# Computed redesign of a minibinder against nhr-6

The target is nuclear hormone receptor family member nhr-6.

Target sequence: MFNDRITSGPSGLQSTTASSDPFGEDKLCAVCSDRAVCQHYGARTCEGCKGFFKRTVQKKAQYVCTGNKNCTIDKRFRSRCQYCRFQKCIAVGMVKEGKL

Starting binder sequence: NKEFEKIKKKIEDKVEEFEDDVNQYNELRTVKLKKLIKKKEKSKKSDKKEIKLARKILRIIKKIRKAIDKFKLRLEIKFKKIKKILNQ

In silico complex, binder last:
Amino acid sequence: MFNDRITSGPSGLQSTTASSDPFGEDKLCAVCSDRAVCQHYGARTCEGCKGFFKRTVQKKAQYVCTGNKNCTIDKRFRSRCQYCRFQKCIAVGMVKEGKL
Amino acid sequence: NKEFEKIKKKIEDKVEEFEDDVNQYNELRTVKLKKLIKKKEKSKKSDKKEIKLARKILRIIKKIRKAIDKFKLRLEIKFKKIKKILNQ
């Protein structure tokens, strides 16, 4: 885990962030498709989903879905079902820092 | 302008935290109350007063959600007015 940062390389110029951003499509929150400028907890997310995931993990919150556990999560409706929002956070790979 | 956006984001995060806390509690109660009503309605000896109370509580939970939605809308309108003033 040491090192490699020294870049041999490759271009490590700025963007080794190899995340080839094609015209901004990669700038969407993986959970709700709101605008997202960077990764949080291992996934590209907006500030709202970052905060939601953090609070949920810290409080060990357990939500219930009053529908069928497949609610649509987008910017307008992400707050309507905390259960499905959190499930989508997990599905896109969010993890609490330091527990990897 | 950038200071306003920073404050706005902090307030919006706190409001969402409050909404999450309320919903966590009320959605669990909603599930339990709906199960109670369903079980009591299948029993022919059901307590009518208990069913009526449970339904009243469900209506109150729906009103609380609507109140939070209205508060968020009013807050958004106020933020837009403040931003308009700051841009003049």

Nothing here is measured: the structures are predicted by a model, and each effect on binding is judged from how that model scores the interface.

## Glutamate 16 to leucine, glutamate 19 to glutamine, aspartate 20 to leucine

This design makes three changes to the first helix of the starting binder, the first current lead. Together they are predicted to weaken binding greatly, so the lead stays as it is. In the lead, the binder's Glu16 forms a salt bridge with the target's Arg85. Its Asp20 pairs with Arg55, rests against Phe52 and hydrogen-bonds to Gln82, while Glu19 only grazes Ser79. The model gives no dependable placement for the new side chains. A likely factor is that leucine has no charge to offer the target's arginines, though the three changes cannot be separated.

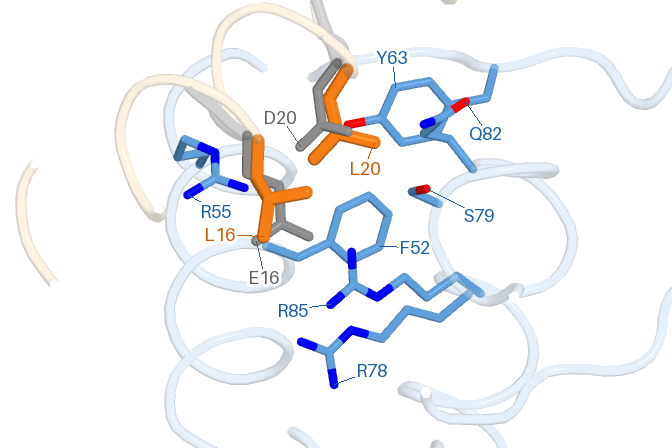
Close-up of glutamate 16 to leucine and aspartate 20 to leucine, laid onto the earlier design's pose, with the old side chains gray, the new ones orange and the target's residues, including Arg55, Phe52, Gln82 and Arg85, blue. Each close-up shows one of several predicted models, with close polar atoms joined by dashes; some don't hold up in repeat predictions, and the text doesn't count them.

## Glutamate 16 to aspartate, asparagine 23 to glutamine, alanine 54 to leucine

Three changes are again made at once, two on the first helix and one on the second. The combination is predicted to weaken binding, and the current lead is kept. Before the change, Glu16 pairs with the target's Arg85, Asn23 lies against Gln82, and Ala54 has no lasting contact with the target. The variant's pose is too uncertain to show what replaces these contacts. Aspartate keeps the negative charge at 16 on a shorter side chain, so loss of charge is not the explanation here, and the cause remains open.

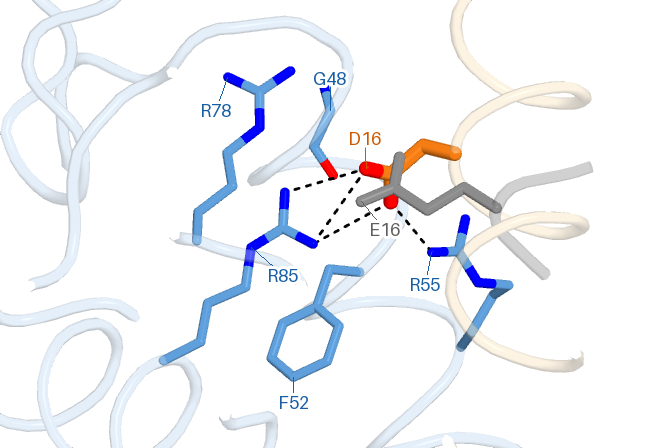
Close-up of glutamate 16 to aspartate, with the target's Arg55, Arg78 and Arg85 among the residues drawn.

## Aspartate 21 to leucine, glutamine 24 to glutamate, arginine 65 to tyrosine

Here two first-helix positions change along with one on the second helix. Binding is predicted to weaken greatly, and the design is not carried forward. In the lead, Asp21 forms a salt bridge with the target's Lys59, Gln24 sits against Ala61 and Tyr63, and Arg65 lies near Arg80, a residue of the same charge. No trustworthy pose emerges for the variant, so its new contacts are unknown. Leucine cannot pair with Lys59, which probably contributes, but the shares of the other two changes cannot be told.

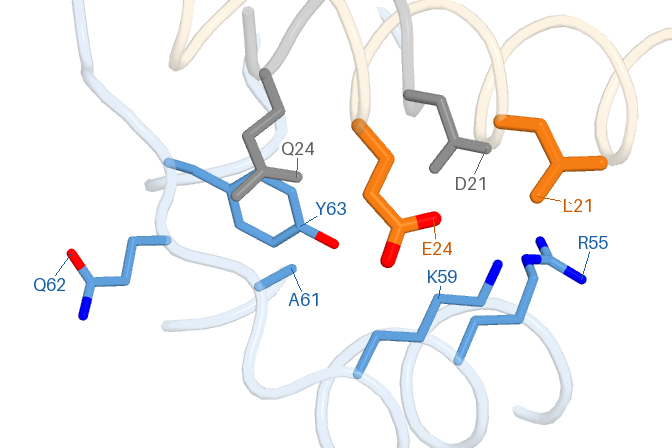
Close-up of glutamine 24 to glutamate and aspartate 21 to leucine, with the target's Lys59 and Tyr63 among the residues drawn.

## Glutamate 27 to asparagine

This single change, further along the first helix, is predicted to strengthen binding, and the design becomes the current lead. Glu27 rests against the target's Thr66. Asn27 keeps that contact and adds a hydrogen bond to Gln82, while the binder's Thr30 and Val31 now also touch Thr66. The probable reason is that a neutral amide suits these uncharged, polar neighbors better than a carboxylate does.

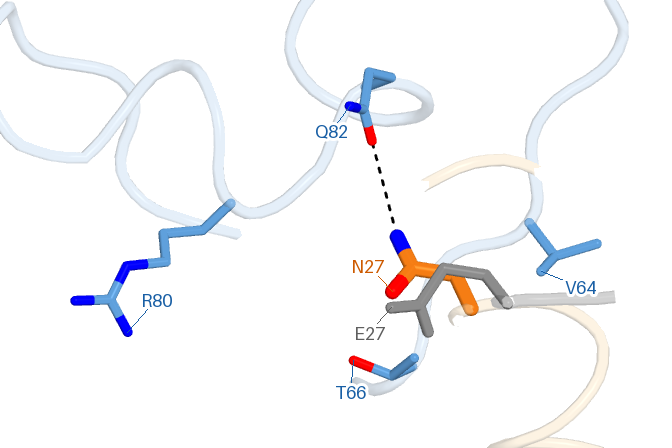
Close-up of glutamate 27 to asparagine, with the target's Val64, Thr66, Arg80 and Gln82.

## Arginine 65 to leucine

Tested alone on the second helix, this change is predicted to weaken binding, so the lead with Asn27 stands. Arg65 lies along the target's Arg80 despite their matching charges. Leu65 makes no lasting contact with the target. Elsewhere, the binder's Lys34 gains a hydrogen bond to the backbone of Thr66, and Val31 loses its contact with that residue. Leucine's smaller side chain may simply offer too little reach to replace the arginine's contact.

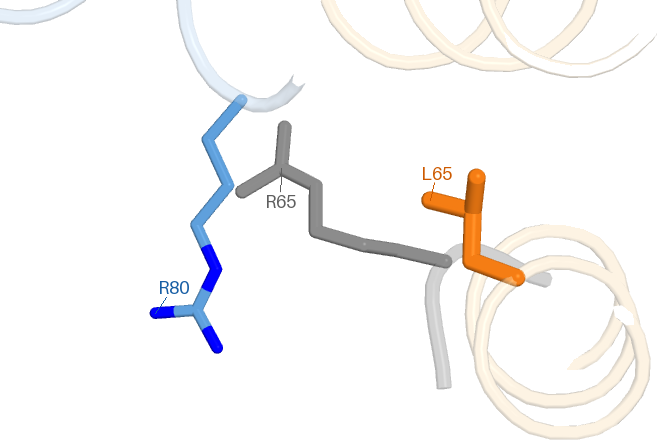
Close-up of arginine 65 to leucine, with the target's Arg80.

## Glutamate 16 to glutamine

Removing the charge at 16 while nearly keeping the side chain's size leaves predicted binding about level, and the current lead is retained. In that lead, Glu16 forms salt bridges with three target arginines, Arg55, Arg78 and Arg85. Gln16 makes only slight contact with Arg55 and Ser79. Asn27 also loses its hydrogen bond to Gln82, while the backbone of Gln24 gains one to the same residue. So many lost contacts would suggest a penalty, and the contacts do not explain why none is predicted.

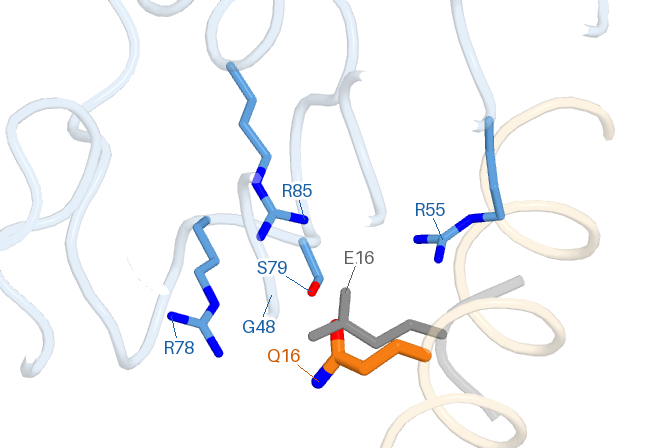
Close-up of glutamate 16 to glutamine, with the target's Arg55, Arg78, Ser79 and Arg85 among the residues drawn.

## Glutamate 41 to lysine

This charge reversal near the end of the first helix makes no real difference to predicted binding, and the lead does not change. Neither Glu41 nor Lys41 has a steady contact with the target. The result fits a position away from the interface, where even a reversed charge has little to act on.

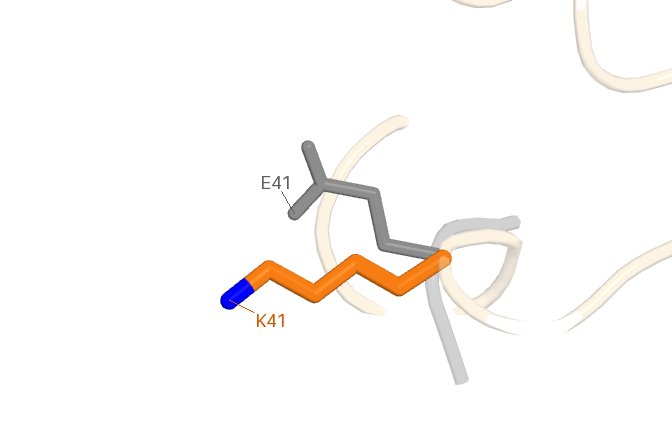
Close-up of glutamate 41 to lysine, where no target residue is close enough to be drawn.

## Lysine 9 to isoleucine, lysine 66 to arginine

One change falls near the start of the first helix and the other on the second. The pair is predicted to strengthen binding, and both changes are carried forward in a new current lead. Lys9 lies against the target's Glu47 and forms a salt bridge with it. Ile9 keeps the packing but gives up the charge pairing. Residue 66 has no steady target contact as either lysine or arginine. The listed contacts therefore do not account for the gain, and it cannot be assigned to either change.

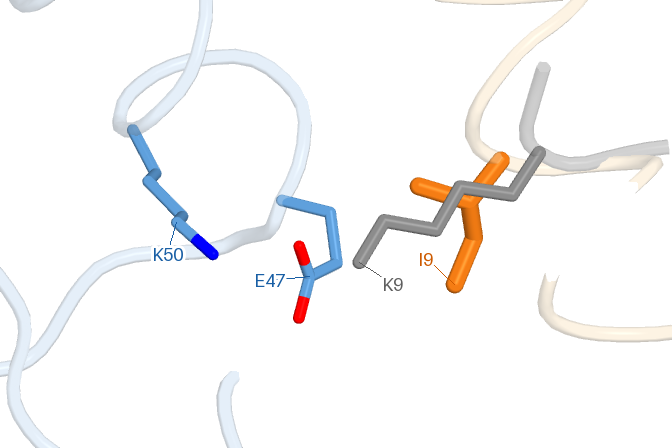
Close-up of lysine 9 to isoleucine, with the target's Glu47 and Lys50.

## Glutamate 19 to isoleucine, tyrosine 25 to valine, lysine 40 to leucine

All three changes lie on the first helix, and each brings in an aliphatic side chain. Together they are predicted to strengthen binding, and this design takes over as the current lead. Glu19 hydrogen-bonds to the target's Ser79, whereas Ile19 only brushes Ser79 and Gln82. Positions 25 and 40 have no steady target contact before or after. Other parts of the binder shift: Asn27 gains a hydrogen bond to the backbone of Arg80, Asp69 now rests on Phe77, and Lys72 comes close to the like-charged Arg78. The first two may help, but no single change can be credited.

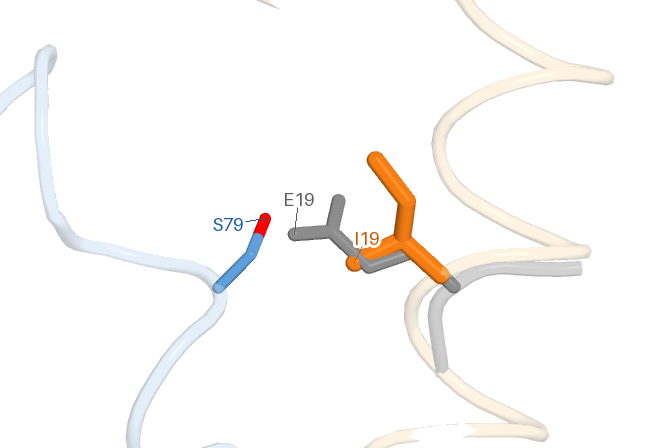
Close-up of glutamate 19 to isoleucine, with the target's Ser79.

## Asparagine 27 to glutamate, arginine 65 to glutamine

This design restores the starting residue at 27 and also changes 65. It is predicted to weaken binding, and the current lead keeps its place. Asn27 touches Thr66 and hydrogen-bonds to both Gln82 and the backbone of Arg80. Glu27 instead contacts Val64 and hydrogen-bonds to its backbone. Gln65 still lies against Arg80, while Val31 loses Thr66. Losing the asparagine's contacts is a plausible cause, but the change at 65 may also matter.

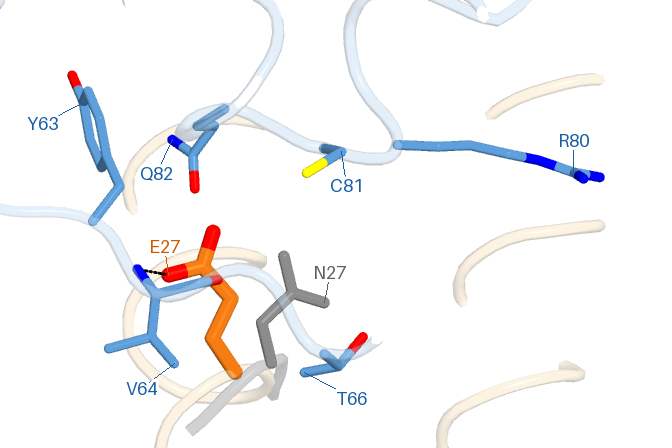
Close-up of asparagine 27 to glutamate, with the target's Val64, Thr66, Arg80 and Gln82 among the residues drawn.

## Isoleucine 19 to arginine, glutamate 76 to glutamine

One change puts a positive charge on the first helix, and the other removes a negative one from the second. Binding is predicted to weaken greatly, and the lead is unchanged. Arg19 gains packing on the target's Ser79 and a hydrogen bond to its backbone, where Ile19 made only slight contact. Gln76 loses the salt bridge that Glu76 forms with Lys75. Glu16 also loses Arg78, and Asn23 and Asn27 lose hydrogen bonds to the backbones of Ser79 and Arg80. Both changes make the binder more positive beside a target surface rich in arginine and lysine, which probably works against it.

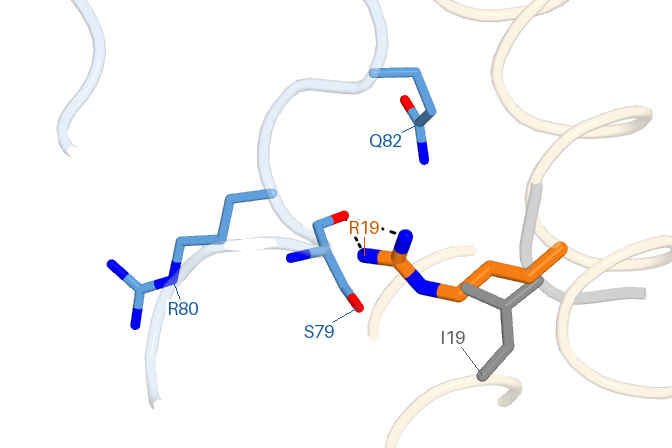
Close-up of isoleucine 19 to arginine, with the target's Ser79, Arg80 and Gln82.

## Glutamate 16 to leucine

Leucine at 16 is now tested alone, and it is predicted to weaken binding greatly, so the change is dropped. The salt bridges from Glu16 to Arg55, Arg78 and Arg85 disappear, leaving Leu16 with a faint touch on Arg55. Asp20 loses its packing on Phe52 and its backbone hydrogen bond to Gln82. New contacts from Glu17, Lys34 and Arg65 do not make up for this. An uncharged, nonpolar side chain is likely a poor match for a cluster of arginines.

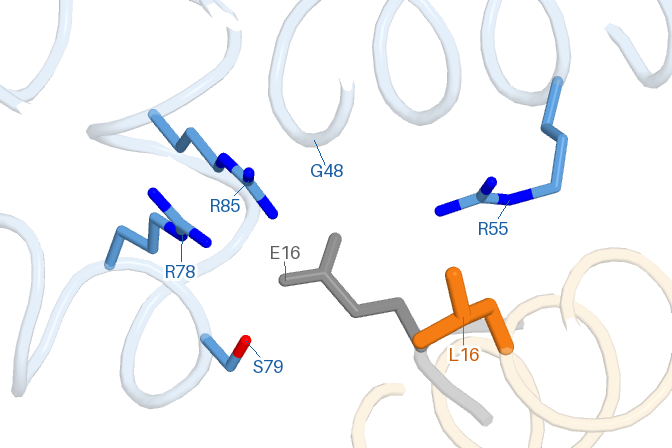
Close-up of glutamate 16 to leucine, with the target's Arg55, Arg78, Ser79 and Arg85 among the residues drawn.

## Lysine 42 to serine, arginine 65 to phenylalanine

This pair leaves predicted binding essentially unchanged, and the current lead remains. Residue 42 has no steady target contact in either form. Phe65, like Arg65, lies against the target's Arg80. A large aromatic side chain can apparently fill the arginine's role here, as a flat ring can pack well on an arginine.

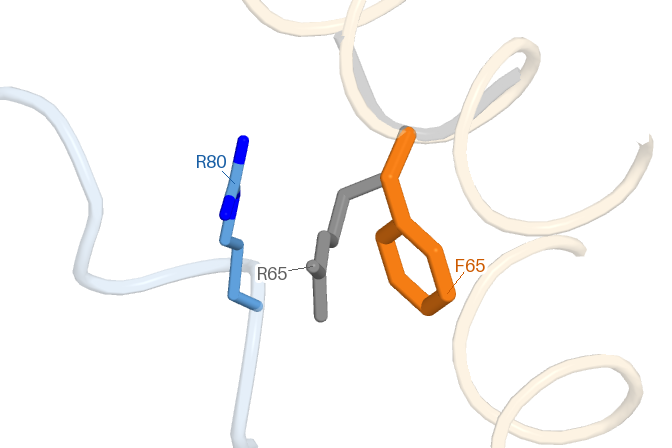
Close-up of arginine 65 to phenylalanine, with the target's Arg80.

## Aspartate 13 to valine, aspartate 20 to serine

Two acids on the first helix are replaced by uncharged residues. The design is predicted to bind far more weakly, and the lead is kept. Asp13 and Asp20 both form salt bridges with the target's Arg55. Val13 rests on Glu47 instead, and Ser20 retains only the backbone hydrogen bond to Gln82, without the packing on Phe52. Glu17 and Asp21 also lose their salt bridges with Lys59. Leaving Arg55 without these two partners is a likely cause, though the two changes are not separated.

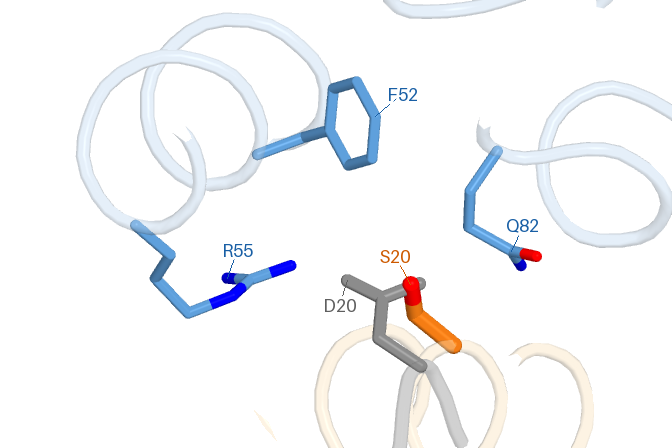
Close-up of aspartate 20 to serine, with the target's Phe52, Arg55 and Gln82.

## Glutamate 76 to glutamine

On its own, this second-helix change has almost no effect on predicted binding, and the lead stands. Glu76 forms a salt bridge with the target's Lys75, and Gln76 has no steady contact. That pairing seems to add little. It also suggests that arginine 19 accounts for most of the large predicted loss when the two changes are combined.

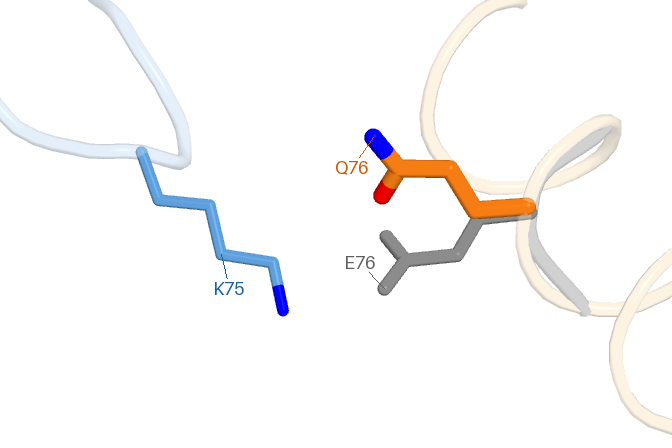
Close-up of glutamate 76 to glutamine, with the target's Lys75.

## Glutamate 16 to glutamine, in the newer lead

The same change is now made in a lead that also carries the later changes, and this time it is predicted to weaken binding. The lead keeps Glu16. Gln16 packs on Arg55 and hydrogen-bonds to Ser79, but the salt bridges with Arg55, Arg78 and Arg85 are gone. Loss of charge is the natural explanation, held with some doubt because the earlier lead tolerates the same change.

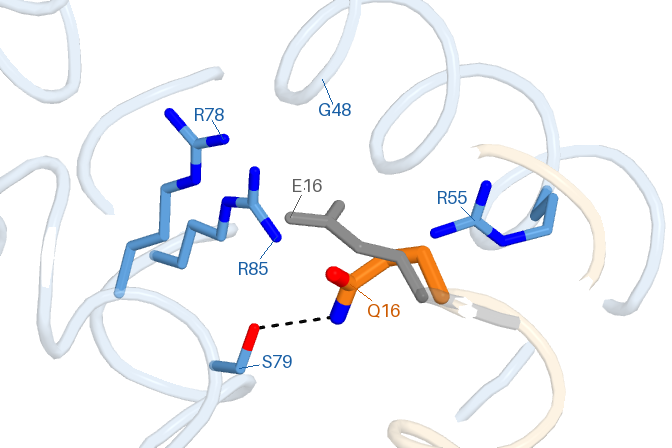
Close-up of glutamate 16 to glutamine in the newer lead, with the target's Arg55, Arg78, Ser79 and Arg85 among the residues drawn.

## Glutamate 17 to aspartate

Exchanging one acid for a shorter one leaves predicted binding about the same, and the current lead is not replaced. Glu17 packs on the target's Arg55 and forms a salt bridge with Lys59. Asp17 keeps both contacts and adds a salt bridge with Arg55. The preserved negative charge probably matters more here than the side chain's length.

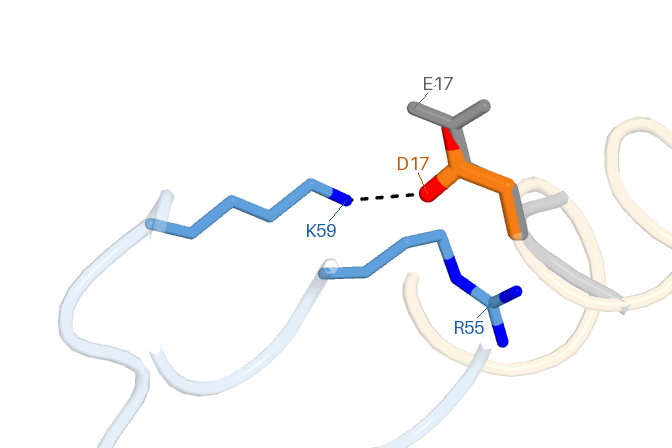
Close-up of glutamate 17 to aspartate, with the target's Arg55 and Lys59.

## Asparagine 27 to glutamate, lysine 72 to valine

Glutamate returns at 27, this time with a second-helix change at 72. Binding is predicted to weaken greatly, and the lead stays. Glu27 still contacts Thr66 but loses the hydrogen bonds to Gln82 and the backbone of Arg80. Lys72, which hydrogen-bonds to Ser79 despite lying near Arg78, gives way to a valine with no steady contact. Val31 and Asp69 lose Thr66 and Phe77, while Asp20 and Asn23 gain contacts with Gln82. Valine's side chain cannot hydrogen-bond, which may add to the loss, but the two changes remain entangled.

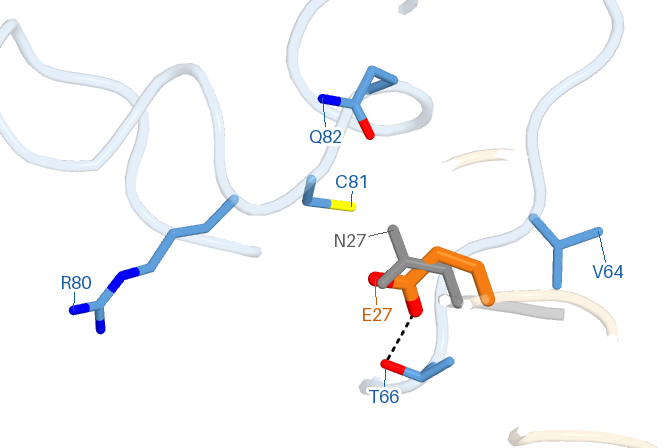
Close-up of asparagine 27 to glutamate, with the target's Thr66, Arg80 and Gln82 among the residues drawn.

## The overall best design

The best design is the lead that carries Ile9, Ile19, Val25, Asn27, Leu40 and Arg66. It is predicted to bind far more strongly than the starting binder, with a confidently modelled interface.

Final binder sequence: NKEFEKIKIKIEDKVEEFIDDVNQVNNLRTVKLKKLIKKLEKSKKSDKKEIKLARKILRIIKKIRRAIDKFKLRLEIKFKKIKKILNQ

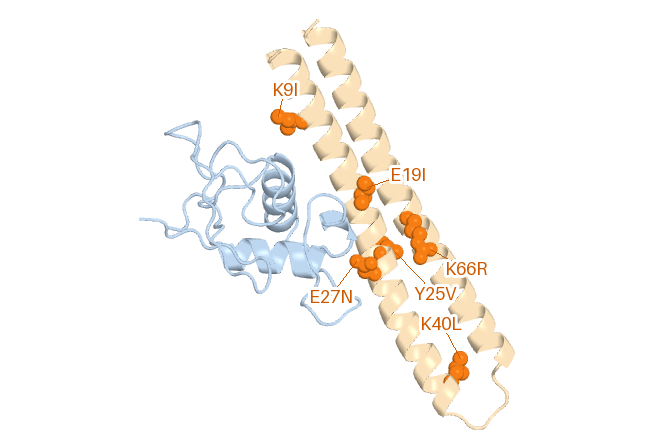
The whole final complex, with the target pale blue, the binder pale orange and the side chains that differ from the start shown as orange spheres.

## What this target wants from a binder

The predictions favor a first helix with a row of acids facing the target's basic residues. Asp13, Glu16, Glu17, Asp20 and Asp21 together meet Arg55, Lys59, Arg78 and Arg85. The evidence is clearest at 16, where leucine alone is strongly unfavorable and glutamine ranges from neutral to unfavorable. At 17, either acid serves. Uncharged replacements at 13, 20 and 21 appear only in poorly predicted combinations, so keeping those acids is sensible but not proven position by position.

Further along the helix, position 27 favors a small neutral amide that can reach Thr66, Gln82 and the backbone of Arg80. Glutamate is disfavored there, most clearly in the single change to asparagine. Around it, Gln24, Leu28, Thr30 and Val31 contact Tyr63, Val64 and Thr66. At 19, isoleucine belongs to a favorable combination, while arginine is probably harmful. Isoleucine at 9 is also acceptable against Glu47, although its own contribution is unknown.

The second helix plays a supporting part. Position 65 favors a side chain large enough to lie on Arg80: arginine does so, phenylalanine appears to match it, and leucine falls short. Lys72 is worth keeping for its hydrogen bond to Ser79, though its value is not isolated. The salt bridge from Glu76 to Lys75 looks dispensable.

Above all, the predictions advise against placing nonpolar side chains opposite the arginine cluster, or adding positive charge beside it.